The target was a stress-response A/B barrel domain-containing protein from Ktedonobacteria.

Target sequence: MVTHVVLVQPKAETTKEQIETVLKQAQALKDIIPGIQDAHGGKNLSQHTQGYQYGLVMHFDSMQHLQEYLPHPAHLIVAKEIVSLSDNLIEFNLAQ

Starting antibody Fv, numbered sequentially along each chain: VH: EVQLVQSGAEVKKPGSSVKVSCKASGGTFSLSAFSWVRQAPGQGLEWMGGIRPIFDAANYAQKFQGRVTITADESTSTAYMELSSLRSEDTAVYYCARFQSDEDGGLFVSWGQGTLVTVSS VL: NFMLTQPHSVSESPGKTVTISCTRSSGSIGSYYVYWYQQRPGSAPTTVIYRNDKRPSGVPDRFSGSIDSSSNSASLTISGLKTEDEADYYCQSGDELFLYMVFGGGTKLTVL

In silico complex, binder last:
């Protein structure tokens, strides 16, 4: 299993509605792209966010499924929207 | 049908630069990845770097870091590779390669026709 | 970083089967997909296998790809060899998203 985490630092002009909408679209990718066990996105509940106010956590069946996900057209379209709404992103991947 | 058409052959002097273009047709340009690969006479394939236009993010082989610049122009569906400070050992055929998703979830690769760059005094 | 090692040359008679190996030096061969390219003299490479074992449209089914984790290698197998299969063959692996491509050194196939 591979855990894929994306932390999002939204632009000042990005609305709550915009970021929540794109995170919903990202979560829906589990119904389109093979090998996603689950996907969760939302507001960072920590008091120590350093501007990373939102995040996405996805669990993949394998590293190979994560590798298939990243270049997938459905993911690229969602990823471009997240990037357009953000000042910065941090990606973290963990294998078990 | 996906096609990659590269710019024509060039003859360059040592110390100069060359910029090779790769015009893509078919599919969605920004959702592809483009790689630049060269082949010196009688030698194998050597990766130089690549770009994914949707993110405007390029990666370079360590050997070429500082001498190569890879860019993409979505408005013309064209990828570019520029190699500076040319030397005679840079004489090679330069290829672009396109990685694009097929209908079955695979990642298919198509190749341009190649561009001969000759560096001679 | 890793390297891919191929034999420099292989030869076999028409109608026979040849296997070209591609051995990864460090890390698992299964970490990234493997691609195989055919290059005839004076021509650009063409893809004969993508993502380990898939054939592009127009590539004969006598071309096959496989992965062997025990030897940490990939293989291209060509059955029913024809004289037109005489070419250089390259394996390639690496990150598909931002393309860190590693090529094997290439294998010259001679059909005698």
């Amino acid at each position: 299993m591979v855990t894929h985490v994306v932390l999002v630092q939204p632009k000042a002009e990005t609305t709550k509605e915009q970021i929540e909408t794109v995170l919903k679209q990202a979560q829906a990718l589990k119904d389109i792209i093979p090998g996603i066990q689950d996907a969760h996105g939302g507001k960072n509940l920590s008091q120590h966010t350093q501007g990373y106010q939102y995040g996405l956590v996805m669990h993949f069946d394998s590293m190979q499924h994560l590798q298939e996900y990243l270049p997938h057209p459905a993911h690229l379209i969602v990823a471009k929207e997240i990037v357009s709404l953000s000042d910065n992103l941090i990606e973290f991947n963990l294998a078990q | 049908e996906v096609q990659l058409v590269q710019s024509g052959a060039e003859v360059k002097k040592p110390g100069s630069s060359v910029k090779v273009s790769c015009k893509a047709s078919g599919g969605t340009f920004s959702l592809s990845a483009f790689s630049w690969v060269r082949q010196a006479p009688g030698q194998g394939l050597e990766w130089m770097g690549g770009i994914r236009p949707i993110f405007d993010a390029a990666n370079y082989a360590q050997k070429f870091q500082g001498r190569v610049t890879i860019t993409a122009d979505e408005s013309t569906s064209t990828a570019y590779m520029e190699l500076s400070s040319l030397r005679s050992e840079d004489t090679a055929v330069y290829y672009c390669a396109r990685f694009q998703s097929d209908e079955d979830g695979g990642l298919f690769v198509s190749w341009g026709q190649g561009t001969l760059v000759t560096v001679s005094s | 970083n890793f390297m891919l090692t191929q034999p420099h040359s292989v030869s076999e008679s028409p109608g026979k089967t040849v296997t070209i190996s591609c051995t990864r030096s460090s890390g698992s061969i299964g970490s990234y997909y493997v691609y195989w390219y055919q290059q005839r003299p004076g021509s650009a490479p063409t893809t004969v296998i993508y993502r380990n074992d898939k054939r592009p449209s127009g590539v004969p089914d006598r071309f096959s790809g496989s992965i062997d984790s025990s030897s940490n290698s990939a293989s291209l197998t060509i059955s029913g060899l024809k004289t037109e299969d005489e070419a250089d063959y390259y394996c390639q692996s690496g990150d598909e998203l931002f393309l860190y491509m590693v090529f094997g050194g290439g294998t010259k196939l001679t059909v005698l």

All structures and outcomes described here came from computational predictions of the binding interface, not from measurements.

## Design 1

Heavy-chain p.Asp104Asn / light-chain p.Leu97Lys came out behind the starting design in the prediction. Asp104, in CDR-H3, had made no consistent contact, whereas Leu97, in CDR-L3, had rested against target Leu70. The variant could not be placed reliably on the target. Putting a charge into a leucine pairing was the likelier cause, though this design did not separate the substitutions. Neither was kept.

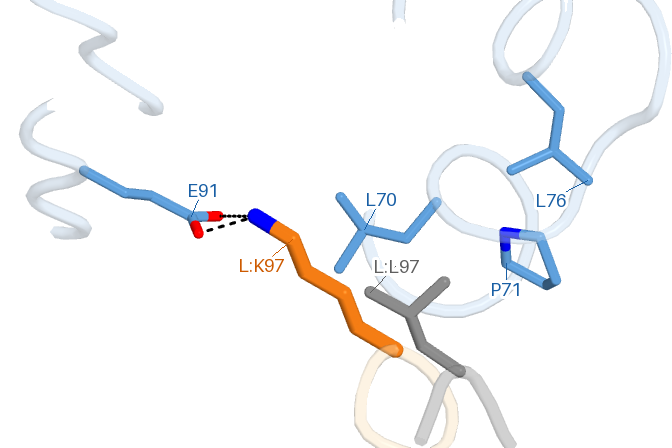
Light-chain p.Leu97Lys, with the old side chain in gray, the new one in orange, and target Leu70, Pro71 and Leu76 in blue. Each close-up shows one of several predicted models, with close polar atoms joined by dashes; the text counts only contacts that most of the models share.

## Design 2

Heavy-chain p.Phe55Tyr gave a large predicted loss. This CDR-H2 phenylalanine had lain against Leu76 and Ala79 on a target helix, and with tyrosine no dependable binding mode emerged. The only addition was a hydroxyl, which suggested that this nonpolar patch offered a polar group little to compensate for losing its water. The starting design remained the incumbent.

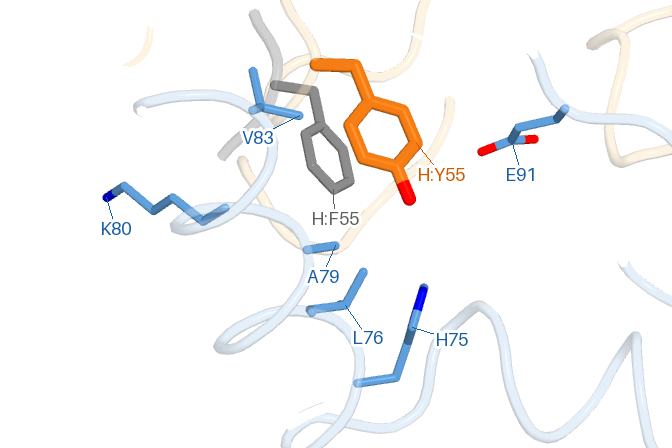
Heavy-chain p.Phe55Tyr with target Leu76, Ala79, Lys80 and Val83.

## Design 3

Light-chain p.Tyr33Thr/p.Leu97Trp was predicted to be harmless but no real help. In CDR-L1, Tyr33 had packed against target Gln64 and Glu68 and hydrogen-bonded to the latter, while the shorter threonine only grazed target Gln67. Tryptophan preserved the contact with target Leu70 and extended it to His75 and Leu76. A gain at one site may have cancelled a loss at the other, and the incumbent stayed.

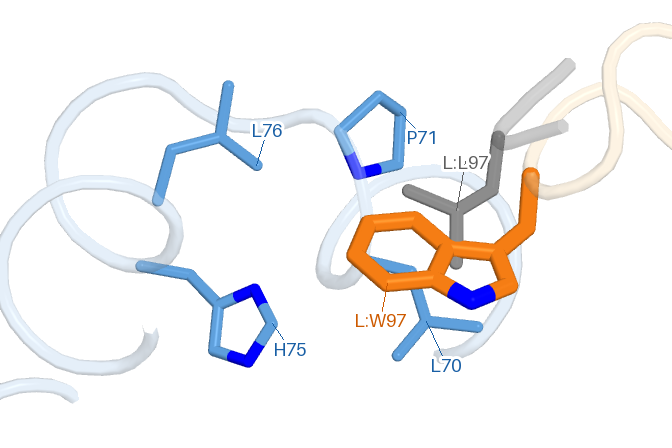
Light-chain p.Leu97Trp with target Leu70, Pro71, His75 and Leu76.

## Design 4

With heavy-chain p.Ser101Tyr, computed binding went up. The CDR-H3 serine had touched only target Pro73, whereas tyrosine covered both His72 and Pro73 in the target's loop. An aromatic ring offers a broad face to histidine and proline rings, which probably explained the benefit. Light-chain Arg51 also came to rest on target Glu68. This design became the incumbent.

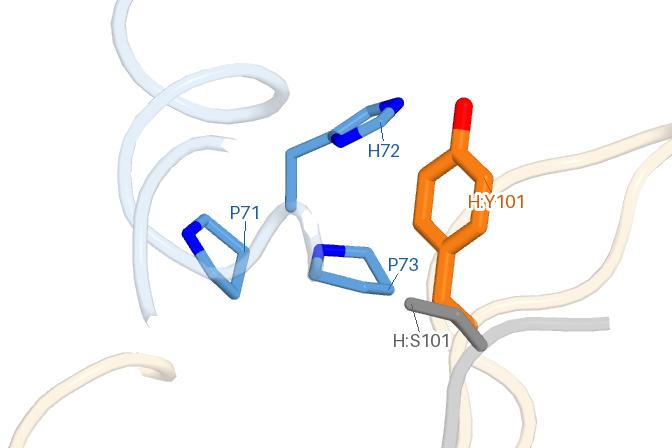
Heavy-chain p.Ser101Tyr with target Pro71, His72 and Pro73.

## Design 5

Heavy-chain p.Arg52Ser was predicted to be harmful and was dropped. The CDR-H2 arginine had only brushed target Pro71 and Leu76, and serine made no lasting contact. Light-chain Ser31 lost its backbone hydrogen bond to target Gln67, although light-chain Tyr32 gained packing there and heavy-chain Phe55 reached target Val83. The long side chain may have helped seat the Fv despite its light touch.

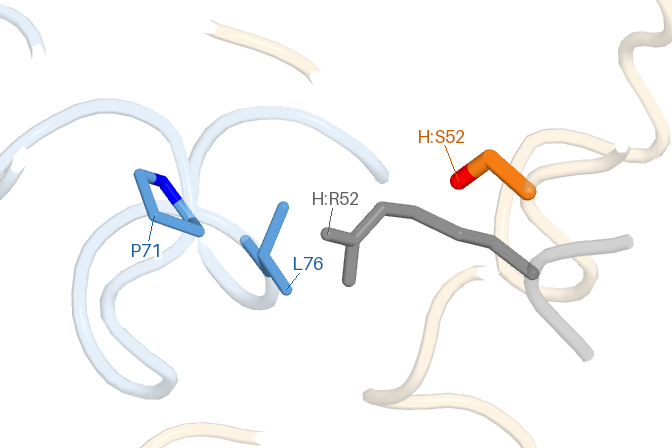
Heavy-chain p.Arg52Ser with target Pro71 and Leu76.

## Design 6

Heavy-chain p.Tyr101Ser / light-chain p.Leu97Lys came out far behind the incumbent in the prediction. The pair removed the ring that had covered target His72 and Pro73 and put a charge in place of target Leu70's hydrophobic partner. No trustworthy arrangement of the complex was found, plausibly because both patches had been disturbed at once. The design was discarded.

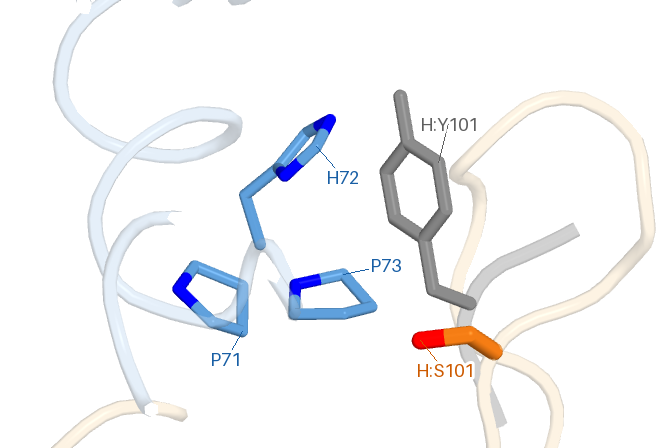
Heavy-chain p.Tyr101Ser with target Pro71, His72 and Pro73.

## Design 7

Heavy-chain p.Leu31Met/p.Arg52Met produced a predicted gain. In CDR-H1, Leu31 had contacted target Pro73, and methionine stretched further to include Leu76 and Ile77. Met52 settled against target Leu76, which arginine had merely skimmed. Flexible, nonpolar side chains seemed to suit this hydrophobic helix face, though neither substitution could be credited alone.

Nearby, heavy-chain Tyr101 shifted from target His72 to Pro71, and heavy-chain Glu103 gained packing on target His72 and Pro73. Target Lys80 lost a backbone hydrogen bond with heavy-chain Ile54 and its contact with heavy-chain Phe55. Both methionines joined Tyr101 in the new incumbent.

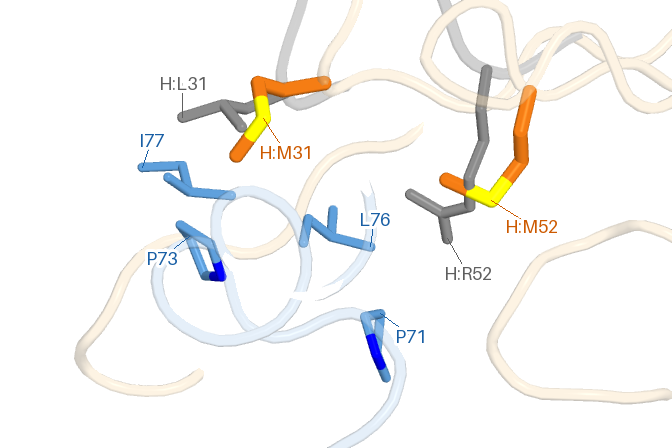
Heavy-chain p.Leu31Met/p.Arg52Met with target Pro71, Pro73, Leu76 and Ile77.

## Design 8

After heavy-chain p.Tyr101Thr/p.Glu103Asp, computed binding fell sharply. Tyr101 had leaned on target Pro71, while Glu103 had packed along target His72 and Pro73 and made a backbone hydrogen bond to His72. The variant had no well-defined placement. Since aspartate preserved the charge and both replacements were shorter, lost reach across the target loop was a reasonable explanation. The incumbent stood.

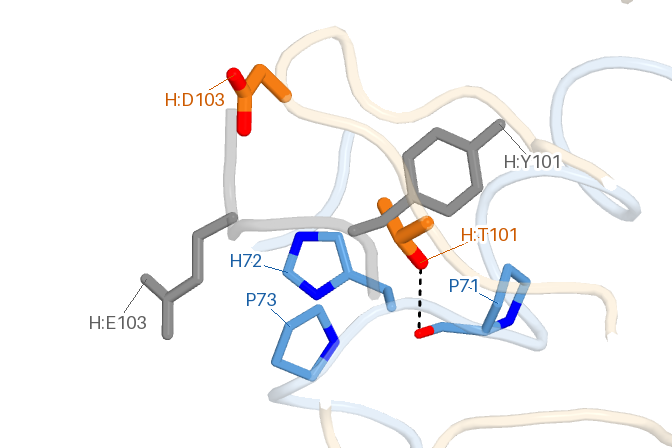
Heavy-chain p.Tyr101Thr/p.Glu103Asp with target Pro71, His72 and Pro73.

## Design 9

The design carrying light-chain p.Ser31Leu/p.Asn52Tyr was expected to be a much weaker binder and was set aside. Leucine kept serine's backbone hydrogen bond to target Gln67 and added contact with target Met63. In CDR-L2, tyrosine only grazed target Gln64, as asparagine had. These local contacts did not explain the result. The cost may have arisen elsewhere, as heavy-chain Glu103 stopped packing against target His72 and Pro73, and light-chain Glu96 left target Pro71.

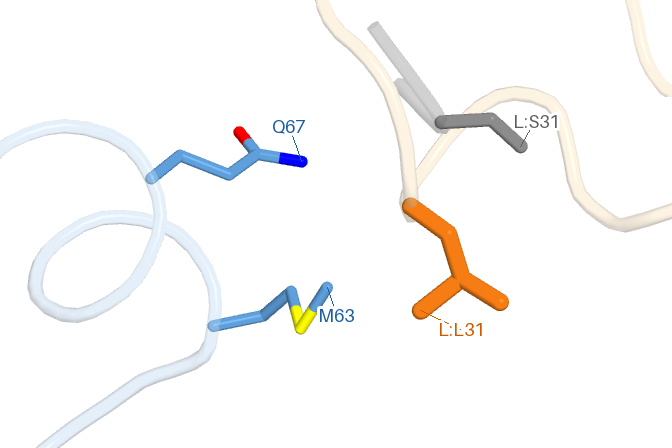
Light-chain p.Ser31Leu with target Met63 and Gln67.

## Design 10

Light-chain p.Leu97Phe brought a large predicted loss, so leucine stayed. Leucine had fitted against target Leu70 and Pro71, but phenylalanine held only Leu70. Hydrophobicity alone was apparently insufficient. Because the larger tryptophan had been tolerated in Design 3, albeit in another background, shape seemed a better explanation than size.

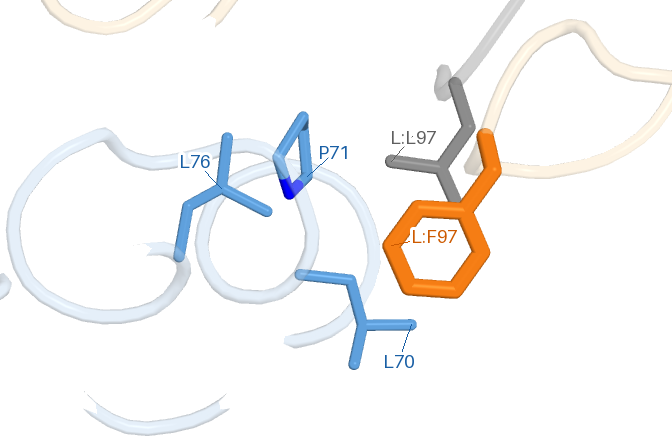
Light-chain p.Leu97Phe with target Leu70, Pro71 and Leu76.

## Design 11

Heavy-chain p.Ile54Asp / light-chain p.Arg51Tyr was predicted to be very harmful. Ile54 in CDR-H2 had packed against target Leu76 and Lys80, and Arg51 in CDR-L2 against target Glu68. The variant's position on the target was too uncertain to assign contacts. A carboxylate beside a leucine, or the loss of a positive charge beside a glutamate, could each have been responsible. Neither substitution was retained.

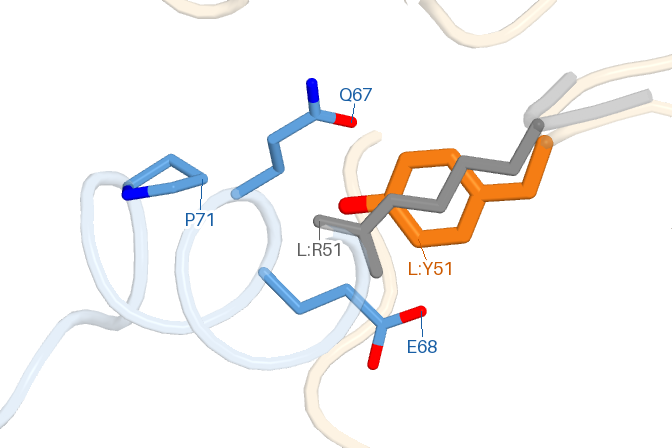
Light-chain p.Arg51Tyr, overlaid on the earlier design's pose, with target Gln67, Glu68 and Pro71.

## Design 12

Computed binding went down with light-chain p.Tyr33Arg/p.Glu96Met, leaving the incumbent in place. Arginine still contacted target Gln64 and replaced tyrosine's hydrogen bond to target Glu68 with a salt bridge. In CDR-L3, however, Glu96 had lain against target Gln67 and Pro71, and methionine scarcely reached Gln67.

Heavy-chain Glu103 also lost its packing on the target loop, and light-chain Leu97 lost target Pro71. The salt bridge and new contacts from heavy-chain Met52 and Tyr101 apparently did not cover those losses.

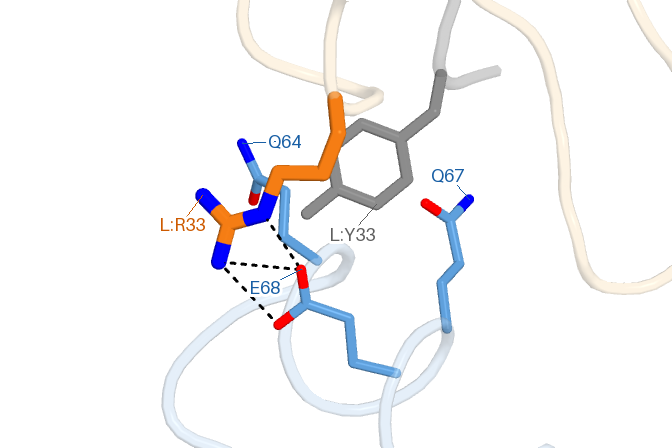
Light-chain p.Tyr33Arg with target Gln64, Gln67 and Glu68.

## Design 13

Light-chain p.Phe98Asn came out behind in the prediction and was not kept. Neither residue at this CDR-L3 position made sustained contact with the target, so the effect was presumably indirect. Heavy-chain Tyr101 moved from target Pro71 to His72 and Pro73, where heavy-chain Glu103 lost its packing, and heavy-chain Leu107 took up Pro71. The phenylalanine may have supported the arrangement of the binding loops.

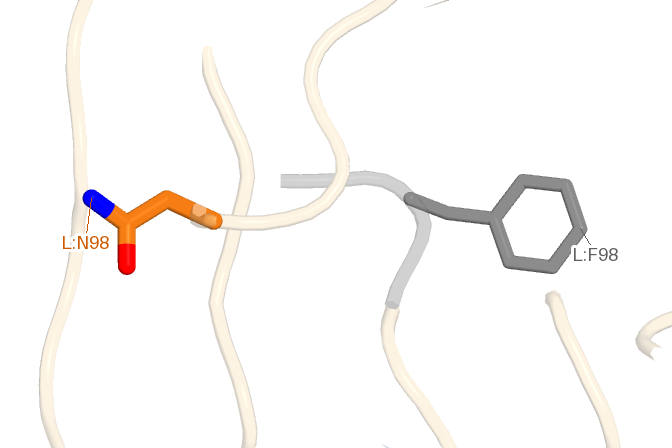
Light-chain p.Phe98Asn, with the old binder overlaid on the new pose and no target residue near enough to draw.

## Design 14

On its own, light-chain p.Leu97Lys caused a large predicted loss and was rejected. Lysine gave up leucine's packing against target Leu70 and Pro71 for a glancing contact with target Gln67. CDR-H3 contacts shifted much as in Design 13, and light-chain Glu96 stopped packing on target Gln67. This supported the suspicion from Designs 1 and 6 that lysine was a poor match for the nonpolar patch.

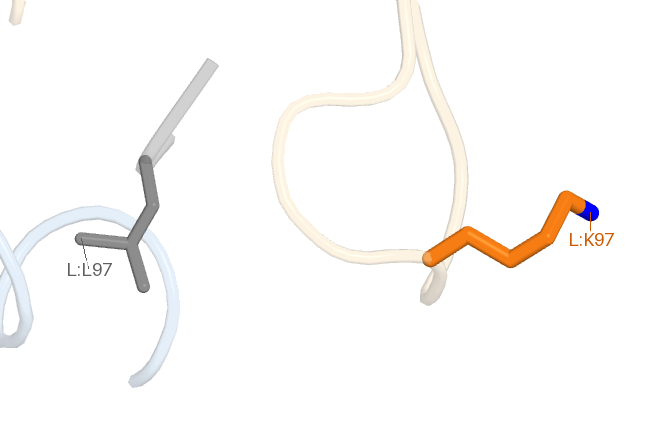
Light-chain p.Leu97Lys, with the old binder overlaid on the new pose and no target residue within drawing range.

## Design 15

Heavy-chain p.Glu103Arg / light-chain p.Ser31Gly finished far behind in the prediction. Glu103 had engaged target His72 and Pro73, and Ser31 had made a backbone hydrogen bond to target Gln67. The Fv now sat differently: arginine formed a salt bridge with target Asp61, packed against Gln37 and shared a backbone hydrogen bond with Gly35, while glycine had no stable partner. The charge reversal, a more flexible CDR-L1, or both may have undermined the original placement. The incumbent was unchanged.

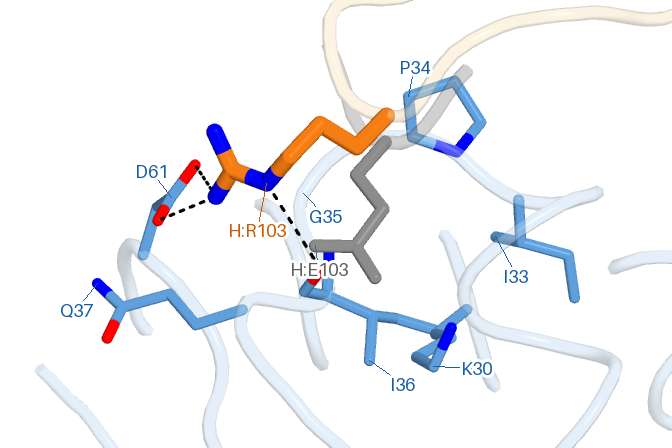
Heavy-chain p.Glu103Arg, with the old binder overlaid on the new pose, beside target Gly35, Gln37 and Asp61.

## Design 16

Heavy-chain p.Phe55Leu / light-chain p.Ser31Asp came out ahead in the prediction. Leucine kept phenylalanine's contacts with target Leu76 and Ala79 but not Val83. Aspartate lost serine's backbone hydrogen bond to target Gln67 and only brushed target Met63, Gln64 and Gln67. These sparser contacts did not explain the gain, and neither substitution was tested alone. Leucine did keep its position nonpolar, unlike the earlier tyrosine. Both substitutions were carried forward.

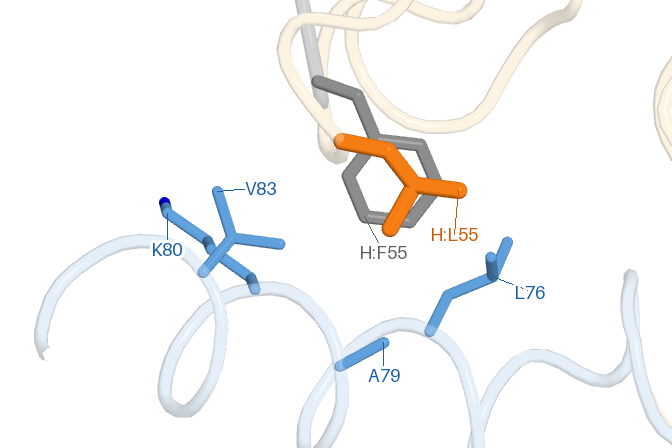
Heavy-chain p.Phe55Leu with target Leu76, Ala79, Lys80 and Val83.

## What the predictions favored

Design 16 was the best overall and was expected to be a much stronger binder than the start, with a confidently modelled interface. It carried heavy-chain p.Leu31Met/p.Arg52Met/p.Phe55Leu/p.Ser101Tyr and light-chain p.Ser31Asp.

Final sequence: VH: EVQLVQSGAEVKKPGSSVKVSCKASGGTFSMSAFSWVRQAPGQGLEWMGGIMPILDAANYAQKFQGRVTITADESTSTAYMELSSLRSEDTAVYYCARFQYDEDGGLFVSWGQGTLVTVSS VL: NFMLTQPHSVSESPGKTVTISCTRSSGSIGDYYVYWYQQRPGSAPTTVIYRNDKRPSGVPDRFSGSIDSSSNSASLTISGLKTEDEADYYCQSGDELFLYMVFGGGTKLTVL

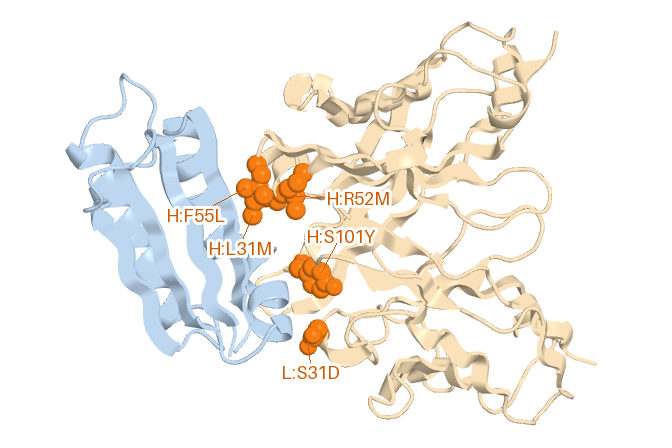
The final complex, with the target in pale blue, the binder in pale orange and side chains that differ from the start as orange spheres.

The predictions favored nonpolar side chains around target Leu76, supplied by heavy-chain Met31, Ile54 and Leu55. Across the target loop from Pro71 to Pro73, they favored an aromatic ring at heavy-chain 101 and the reach of glutamate at heavy-chain 103, whose packing disappeared in several losing designs. Target Leu70 and Pro71 were well served by leucine at light-chain 97.

The target's polar stretch of Gln64, Gln67 and Glu68 suited a mix of packing and hydrogen bonds. Light-chain Tyr32, Tyr33, Arg51 and Glu96 provided these, together with the backbone of light-chain Gly30.

The single substitutions argued against lysine or phenylalanine at light-chain 97, tyrosine at heavy-chain 55, serine at heavy-chain 52, and asparagine at light-chain 98, even though that last position lay off the interface. Paired substitutions warned, less specifically, against charging heavy-chain 54 and against shortening heavy-chain Glu103 or reversing its charge. Designs that gained a salt bridge while giving up packing on the target's central loop still came out behind in the prediction.